# Reshaping a nanobody against adenylate kinase

The target was a bacterial adenylate kinase, an enzyme that transfers phosphate between adenine nucleotides.

Target sequence: MHKYIFMGPQGSGKSTQADLLKADFDLVHISVGEIFRWHVTNHTKTAARITRIIDAGQLVPDEVVEEIVASRLQLHDWNYGFILDGFPRNRPQAEFFLESYDIDAVVLLDVPEKIALERIMSRHRSDDTPEAVRGRLADYHSKTKPIIELFSHKELVYRVDAGKGVEEVQREVRERLGFPLNVGSNG

Starting nanobody: QVQLQESGGGLVQPGGSLRLSCSASGSLSSMNVVGWYRQALGKQRELVANIARNGSIKYIDSVKGRFTISRDNAKNMVYLQMNSLKPEDTAVYFCNAKRYSIEDGYTEYDYWGQGTQVTVSS

This is the structural model for those sequences.
Amino acid sequence: MHKYIFMGPQGSGKSTQADLLKADFDLVHISVGEIFRWHVTNHTKTAARITRIIDAGQLVPDEVVEEIVASRLQLHDWNYGFILDGFPRNRPQAEFFLESYDIDAVVLLDVPEKIALERIMSRHRSDDTPEAVRGRLADYHSKTKPIIELFSHKELVYRVDAGKGVEEVQREVRERLGFPLNVGSNG
Amino acid sequence: QVQLQESGGGLVQPGGSLRLSCSASGSLSSMNVVGWYRQALGKQRELVANIARNGSIKYIDSVKGRFTISRDNAKNMVYLQMNSLKPEDTAVYFCNAKRYSIEDGYTEYDYWGQGTQVTVSS
Repeated sequence: MHKYIFMGPQGSGKSTQADLLKADFDLVHISVGEIFRWHVTNHTKTAARITRIIDAGQLVPDEVVEEIVASRLQLHDWNYGFILDGFPRNRPQAEFFLESYDIDAVVLLDVPEKIALERIMSRHRSDDTPEAVRGRLADYHSKTKPIIELFSHKELVYRVDAGKGVEEVQREVRERLGFPLNVGSNG
Repeated sequence: QVQLQESGGGLVQPGGSLRLSCSASGSLSSMNVVGWYRQALGKQRELVANIARNGSIKYIDSVKGRFTISRDNAKNMVYLQMNSLKPEDTAVYFCNAKRYSIEDGYTEYDYWGQGTQVTVSS
């Protein structure tokens, strides 16, 4: 059982939990945000294409995101599992993914909105106002969270209380997915 | 970090004109699209007009030819000139700015003003 999706809003700690899990097990954290940053940093033709779309006032099309994710998965070393983070974000993306790929679990990192907002605002990012953050949290709840139902029919969803501390959340994640709580560090 | 404040709303007779202004606290030129939405009582908020970073302008059909959107990036201002106003234009008008960040995993940052009331009545 090596193929996971971590879901949760901004401020839920998805990437932190994925990184902690991969540190002890044969998993690769496939972060869609990092893939996009790589394209921007390396000035790829993909980054230029996306920049033209958004500068015209258009959202990044689902099929562009899907192509990027599919291309990354084609490079994946299947001697390792993966944790997919940042995709899917809506129903078309989830349906695209399920047409071509299996997964073993979706970990839903449930965080109270107040806690998510507090975590996001503590980062002092120039683009994060309380209103903008609430808008993104609302968008998550309206577009992203409902796609969970596509996975729930197969009993693949594990809901985790992400309002707790980092170590407590990681412990719950490992318990729900059947990983050992301590790995190889003590004989 | 962009805060938006609208002004210029009010009461006007059919056929009249109003000019809405939106002041941005921050760089408007970094926004991928800026524009105006409106919400009439009991209805969903709808786009009125927007102007993209590349200069492309969009209007909904019902205001085309009567409304003109413009922006002044140096002053961080967005304007909506509304001419030939009709009772059906009555709504709260909201300034909106969107930034799409591909560096943050194709995240949409969406900023709204508080709204300004426009009332068109005989």

The site included a largely hydrophobic patch, formed by the enzyme's helical residues Val32, Phe36, Val40, Ile50, Ile54 and Val65 and its loop residues Leu59 and Val60. Nearby lay Asp55, Gly86 and Arg89, and the site extended to a charged loop from Arg125 to Thr129 and to Arg136 in another helix. The starting nanobody met it mainly through CDR3, with additional contacts from CDR1, CDR2 and its first residue. Both chains are numbered sequentially, without an antibody numbering scheme.

All structures were computer models, and every effect on binding was predicted from them rather than measured. Each trial mutated the running best, initially the starting nanobody, and was compared with it.

## Trial 1: positions 100, 104 and 106

With methionine in place of Tyr100, glutamine in place of Asp104 and leucine in place of Tyr106, all in CDR3, the modelled interface improved, and this design became the running best.

The mutated residues actually gave up contacts. Met100 kept target Ile54 but left the neighbouring loop, and Gln104 lost the salt bridge to target Arg125. Leu106 retained the enzyme's Phe36 and Val60 without the tyrosine's hydrogen bonds to Arg89 and Gln93. Meanwhile, binder Ile102 gained packing on target Thr51 and Ile54. CDR3 may have settled better into the hydrophobic patch, but no single mutation could be credited.

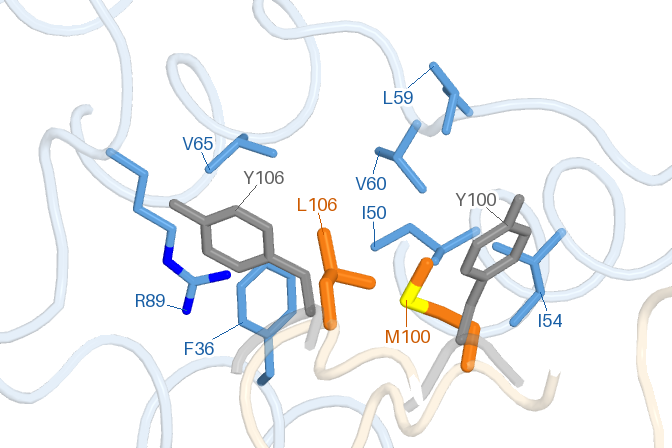
Leucine in place of Tyr106 and methionine in place of Tyr100 near target Phe36, Ile54 and Val60, with old side chains gray, new ones orange and target residues blue. The close-ups each come from a single predicted structure, whose polar contacts are dashed; the description keeps to bonds found in a majority of the models.

## Trial 2: positions 100, 105 and 106

Tyrosine in place of Met100, asparagine in place of Gly105 and phenylalanine in place of Leu106 were predicted to impair binding. The running best was unchanged.

The two rings added contacts with target Leu59 and Ile50, respectively, while Asn105 made only the backbone hydrogen bond to target Arg89 that glycine had made. However, binder Ile102 lost target Thr51, and binder Glu108 lost a backbone hydrogen bond to target Arg136. The added bulk may have unsettled the rest of the loop.

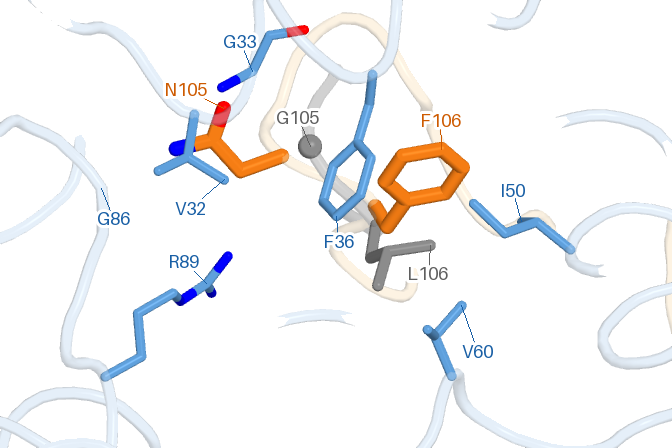
Phenylalanine in place of Leu106 and asparagine in place of Gly105, beside target Phe36, Ile50, Val60 and Arg89.

## Trial 3: positions 54, 102 and 111

Leucine in place of Asn54 in CDR2, with histidine in place of Ile102 and alanine in place of Tyr111 in CDR3, was predicted to destabilize the complex and was not kept.

The nanobody shifted on the enzyme. Leu54 preserved the backbone hydrogen bond to target Asp55. His102 formed a hydrogen bond to target Thr51 but lost Phe36, plausibly a poor trade in hydrophobic surroundings. Ala111 could not replace the tyrosine's hydrogen bond to the backbone of target Asp127.

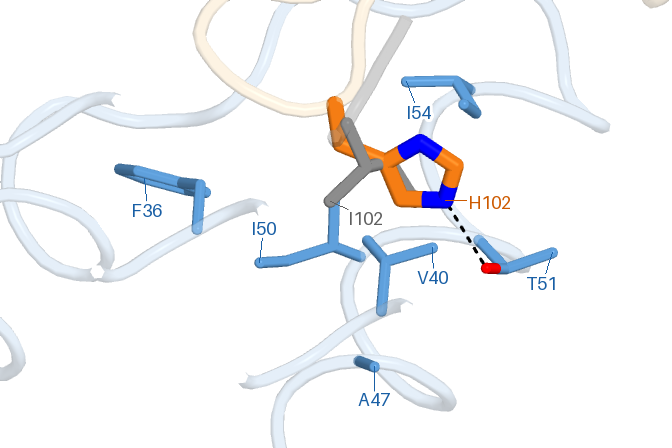
Histidine in place of Ile102 among target Phe36, Val40, Ile50, Thr51 and Ile54.

## Trial 4: positions 53, 54 and 111

The next design had lysine in place of Arg53, isoleucine in place of Asn54 and histidine in place of Tyr111. The modelled interface deteriorated, so the running best stayed.

Both CDR2 residues kept their backbone hydrogen bonds to target Asp55, but Lys53, although still positive, lost the arginine's salt bridge. His111 rested against target Asp127 without hydrogen bonding to it. Similar side chains can differ in reach and geometry, which may explain these losses.

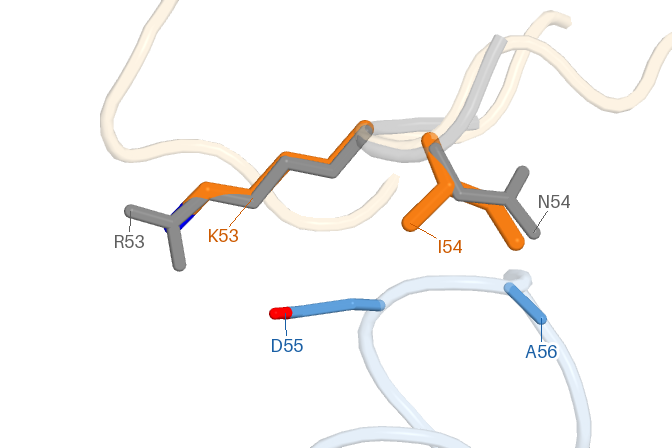
Isoleucine in place of Asn54 and lysine in place of Arg53, next to target Asp55 and Ala56.

## Trial 5: positions 104, 105 and 110

Aspartate in place of Gln104, asparagine in place of Gly105 and valine in place of Asp110 were predicted to improve binding. All three CDR3 mutations entered the running best.

Asp104 restored the salt bridge to target Arg125, although it did not persist in later models. Asn105 packed against the enzyme's Val32, Gly33 and Phe36 and hydrogen bonded to the backbone of Gly86, while keeping the bond to Arg89. It had made none of those new contacts in trial 2, so its fit probably depended on its neighbours. Val110, like the aspartate before it, only grazed target Ala132.

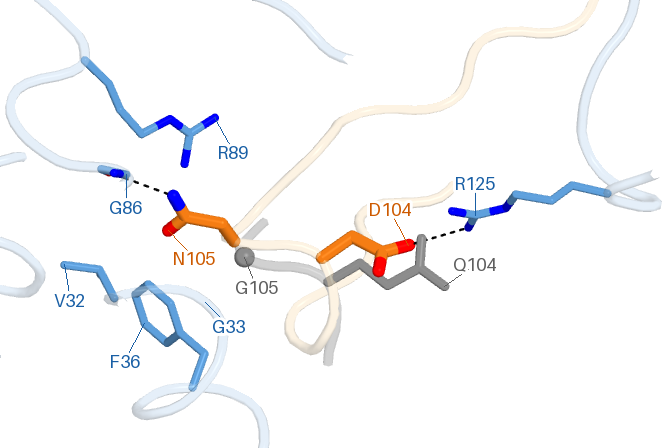
Asparagine in place of Gly105 and aspartate in place of Gln104, with target Val32, Phe36, Gly86, Arg89 and Arg125.

## Trial 6: positions 28 and 100

Isoleucine in place of Leu28 in CDR1 and tryptophan in place of Met100 in CDR3 were predicted to stabilize the complex, giving a new running best.

Neither residue at position 28 made a lasting contact with the enzyme. Trp100 kept target Ile54 and extended over Gly57 and Leu59. A broad, flat ring can lie close to the backbone at a glycine, making the tryptophan the likelier contributor, though it was not tested alone.

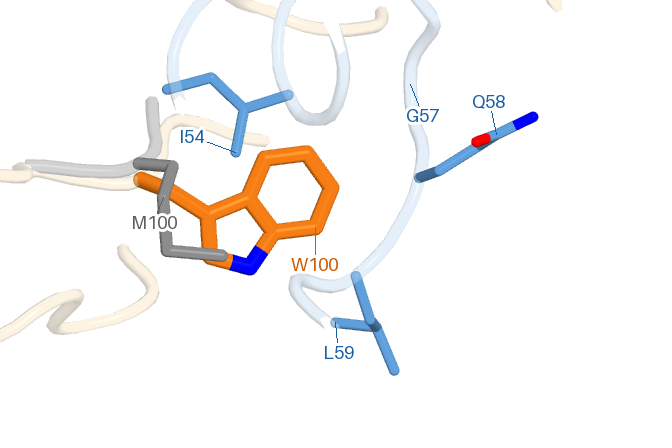
Tryptophan in place of Met100 beside target Ile54, Gly57, Gln58 and Leu59.

## Trial 7: positions 106 and 107

With phenylalanine in place of Leu106 and glycine in place of Thr107, the modelled interface deteriorated sharply. Neither mutation was kept.

Phe106 again reached target Ile50, and position 107 had little contact before or after. Binder Glu103, however, lost its backbone hydrogen bond to target Arg37 and its packing on Val40. The ring may have displaced the loop, or the flexible glycine may have loosened it.

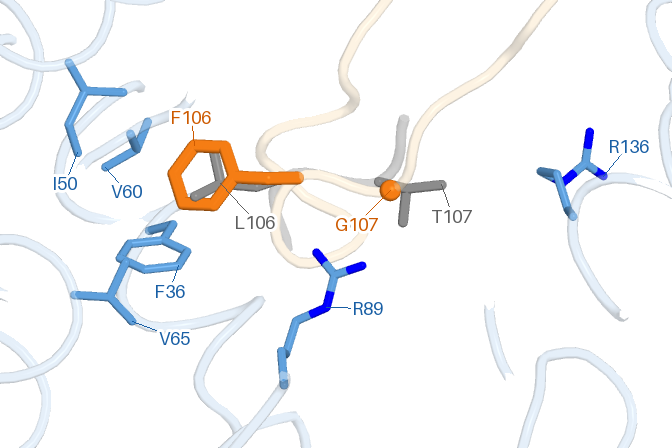
Phenylalanine in place of Leu106 and glycine in place of Thr107, with target Phe36, Ile50, Val60, Arg89 and Arg136.

## Trial 8: positions 31, 106 and 107

Phenylalanine in place of Met31 in CDR1, together with phenylalanine in place of Leu106 and glycine in place of Thr107, was predicted to impair binding severely. The running best stood.

Position 31 remained without steady contact. Phe106 moved from the enzyme's Val60 to its Ile50 and Ile54, while binder Ile102 lost Ile50, suggesting competition for the same space. Binder Asn32 also lost its hydrogen bond to target Asp55.

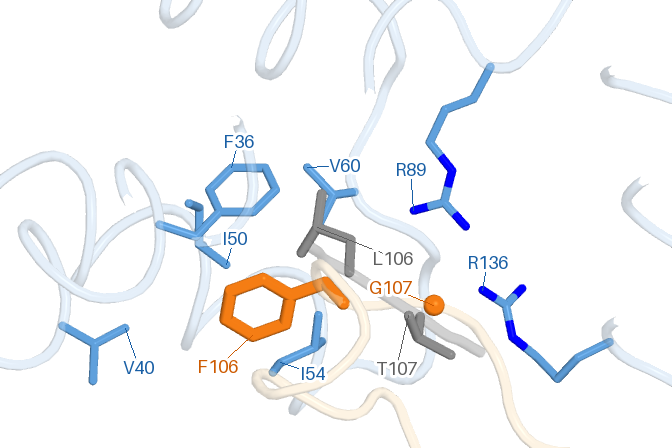
Phenylalanine in place of Leu106 and glycine in place of Thr107, with target Phe36, Ile50, Ile54, Val60 and Arg136.

## Trial 9: positions 102 and 104

Threonine in place of Ile102 and glycine in place of Asp104 were predicted to destabilize the complex greatly and were dropped.

Ile102 had packed against the enzyme's Phe36, Val40, Ile50, Thr51 and Ile54, whereas the smaller, more polar threonine held only Val40. Position 104 was marginal with either residue. Lost hydrophobic packing was the likeliest cause, although glycine may also have relaxed the loop.

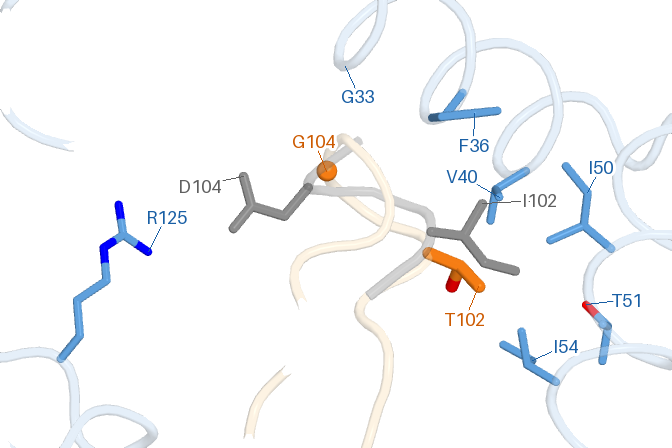
Threonine in place of Ile102 and glycine in place of Asp104, with target Phe36, Val40, Ile50, Ile54 and Arg125.

## Trial 10: positions 100, 102 and 109

This design carried arginine in place of Trp100, valine in place of Ile102 and arginine in place of Tyr109. The modelled interface deteriorated markedly, leaving the running best as it was.

Arg100 lost target Gly57 and Leu59, and Val102, one carbon smaller than isoleucine, lost target Thr51 and Ile54. Arg109 gained a salt bridge to target Asp128 but placed a positive charge near target Arg136, against which the tyrosine had packed. Thinner packing and repulsion probably outweighed the new bridge.

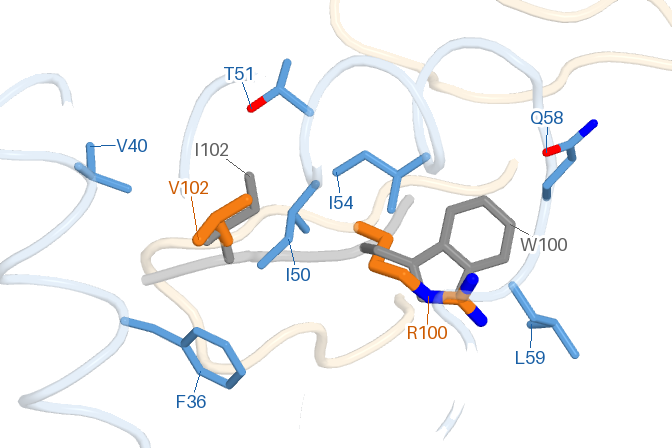
Valine in place of Ile102 and arginine in place of Trp100, with target Phe36, Thr51, Ile54 and Leu59.

## Trial 11: positions 99, 105 and 106

Glutamine in place of Arg99, threonine in place of Asn105 and methionine in place of Leu106 were predicted to impair binding heavily. None was carried forward.

Neutral Gln99 lost the salt bridge to target Asp127. Thr105 merely brushed the enzyme, without the hydrogen bonds to its Gly86 and Arg89, and Met106 left target Phe36 and Val60 for Arg89. Any of these losses could have contributed.

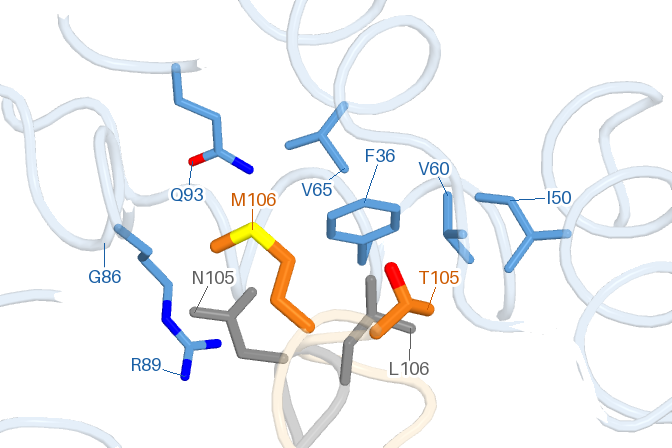
Threonine in place of Asn105 and methionine in place of Leu106 near target Phe36, Val60, Gly86 and Arg89, with the old binder laid onto the new pose.

## Trial 12: positions 54, 100 and 106

Glycine in place of Asn54, tyrosine in place of Trp100 and lysine in place of Leu106 were predicted to destabilize the complex strongly, so the running best remained.

Tyr100 gained a hydrogen bond to the backbone of target Gly57, and Lys106 a salt bridge to target Asp62. Yet Lys106 left target Phe36, Gly54 lost its packing on target Asp55 and Ala56, and binder Asn32 and Arg53 lost hydrogen bonds to Asp55. The new polar contacts, which must compete with water, apparently did not compensate.

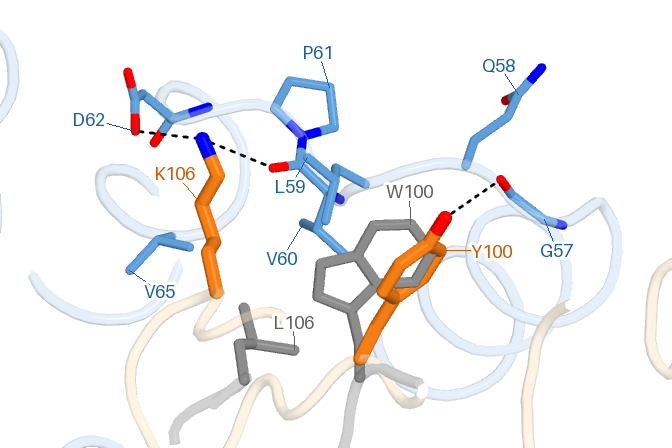
Lysine in place of Leu106 and tyrosine in place of Trp100, with target Gly57, Leu59, Val60 and Asp62.

## Trial 13: positions 52, 100 and 102

With arginine in place of Ala52 in CDR2, asparagine in place of Trp100 and methionine in place of Ile102, the modelled interface deteriorated drastically, and the design was discarded.

No reliable binding pose emerged, so new contacts could not explain the result. Binder Ala52 had sat against target Ala56, perhaps with little room for arginine, and the other mutations replaced residues that had covered the hydrophobic patch.

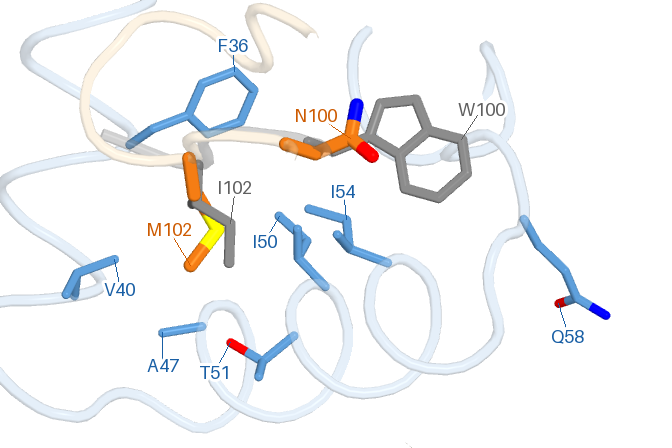
Methionine in place of Ile102 and asparagine in place of Trp100, with target Phe36, Val40, Ile50 and Ile54.

## Trial 14: positions 53, 105 and 111

Tyrosine in place of Arg53, glutamine in place of Asn105 and serine in place of Tyr111 were predicted to impair binding and were not retained.

Gln105 kept the asparagine's contacts and added a hydrogen bond to the backbone of target Gly33, although binder Ile102 lost target Phe36. Tyr53 gave up the salt bridge to target Asp55, and Ser111 no longer reached target Asp127. These paired losses echoed trial 4 and left the glutamine's own effect uncertain.

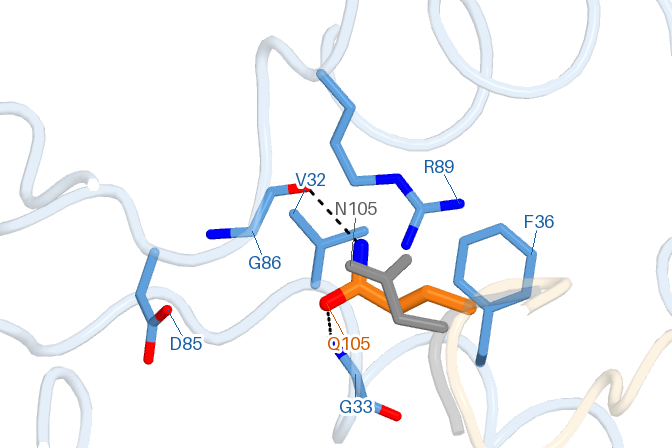
Glutamine in place of Asn105 among target Val32, Gly33, Phe36, Gly86 and Arg89.

## Trial 15: positions 54, 102 and 106

Proline in place of Asn54, valine in place of Ile102 and asparagine in place of Leu106 were predicted to destabilize the complex severely. The running best was unchanged.

The pose was too uncertain for contacts to be assigned. Proline lacks a backbone NH and may have disturbed CDR2's pairing with target Asp55, while the other mutations removed hydrophobic bulk that had faced target Phe36.

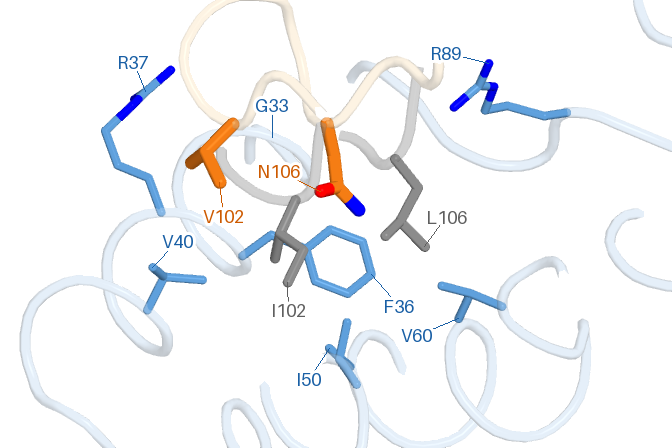
Valine in place of Ile102 and asparagine in place of Leu106, with target Phe36, Val40, Ile50 and Val60.

## The overall best design

The design from trial 6 was the overall best, with a confidently modelled interface and far better predicted binding than the starting nanobody. It differed from the start by Ile28, Trp100, Asn105, Leu106 and Val110.

Final nanobody: QVQLQESGGGLVQPGGSLRLSCSASGSISSMNVVGWYRQALGKQRELVANIARNGSIKYIDSVKGRFTISRDNAKNMVYLQMNSLKPEDTAVYFCNAKRWSIEDNLTEYVYWGQGTQVTVSS

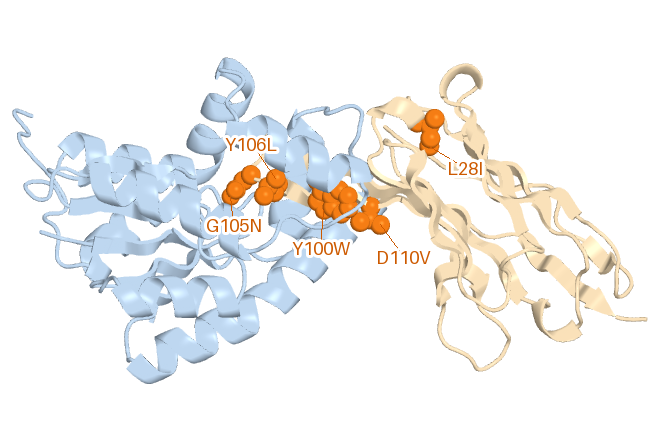
The final complex, with the target pale blue, the binder pale orange and the side chains that differ from the start shown as orange spheres.

## What this target wants from a binder

The predictions favored close hydrophobic packing from CDR3: tryptophan at 100 over target Ile54, Gly57 and Leu59, isoleucine at 102 among target Phe36, Val40, Ile50 and Ile54, and leucine at 106 against target Phe36 and Val60. Beside these, they favored asparagine at 105, hydrogen bonded to target Gly86 and Arg89.

Around that core, the preferred designs kept binder Arg53 and the CDR2 backbone paired with target Asp55, binder Arg99 and Tyr111 on target Asp127, and binder Tyr109 against target Arg136.

The predictions argued against smaller or polar residues at 102, aromatic or polar residues at 106, glycine at 107 and positive charge near target Arg136. Because mutations always came in groups, each preference remains an inference. Repeatedly, though, a new contact failed to improve the modelled interface when the surrounding packing and hydrogen bonds were lost.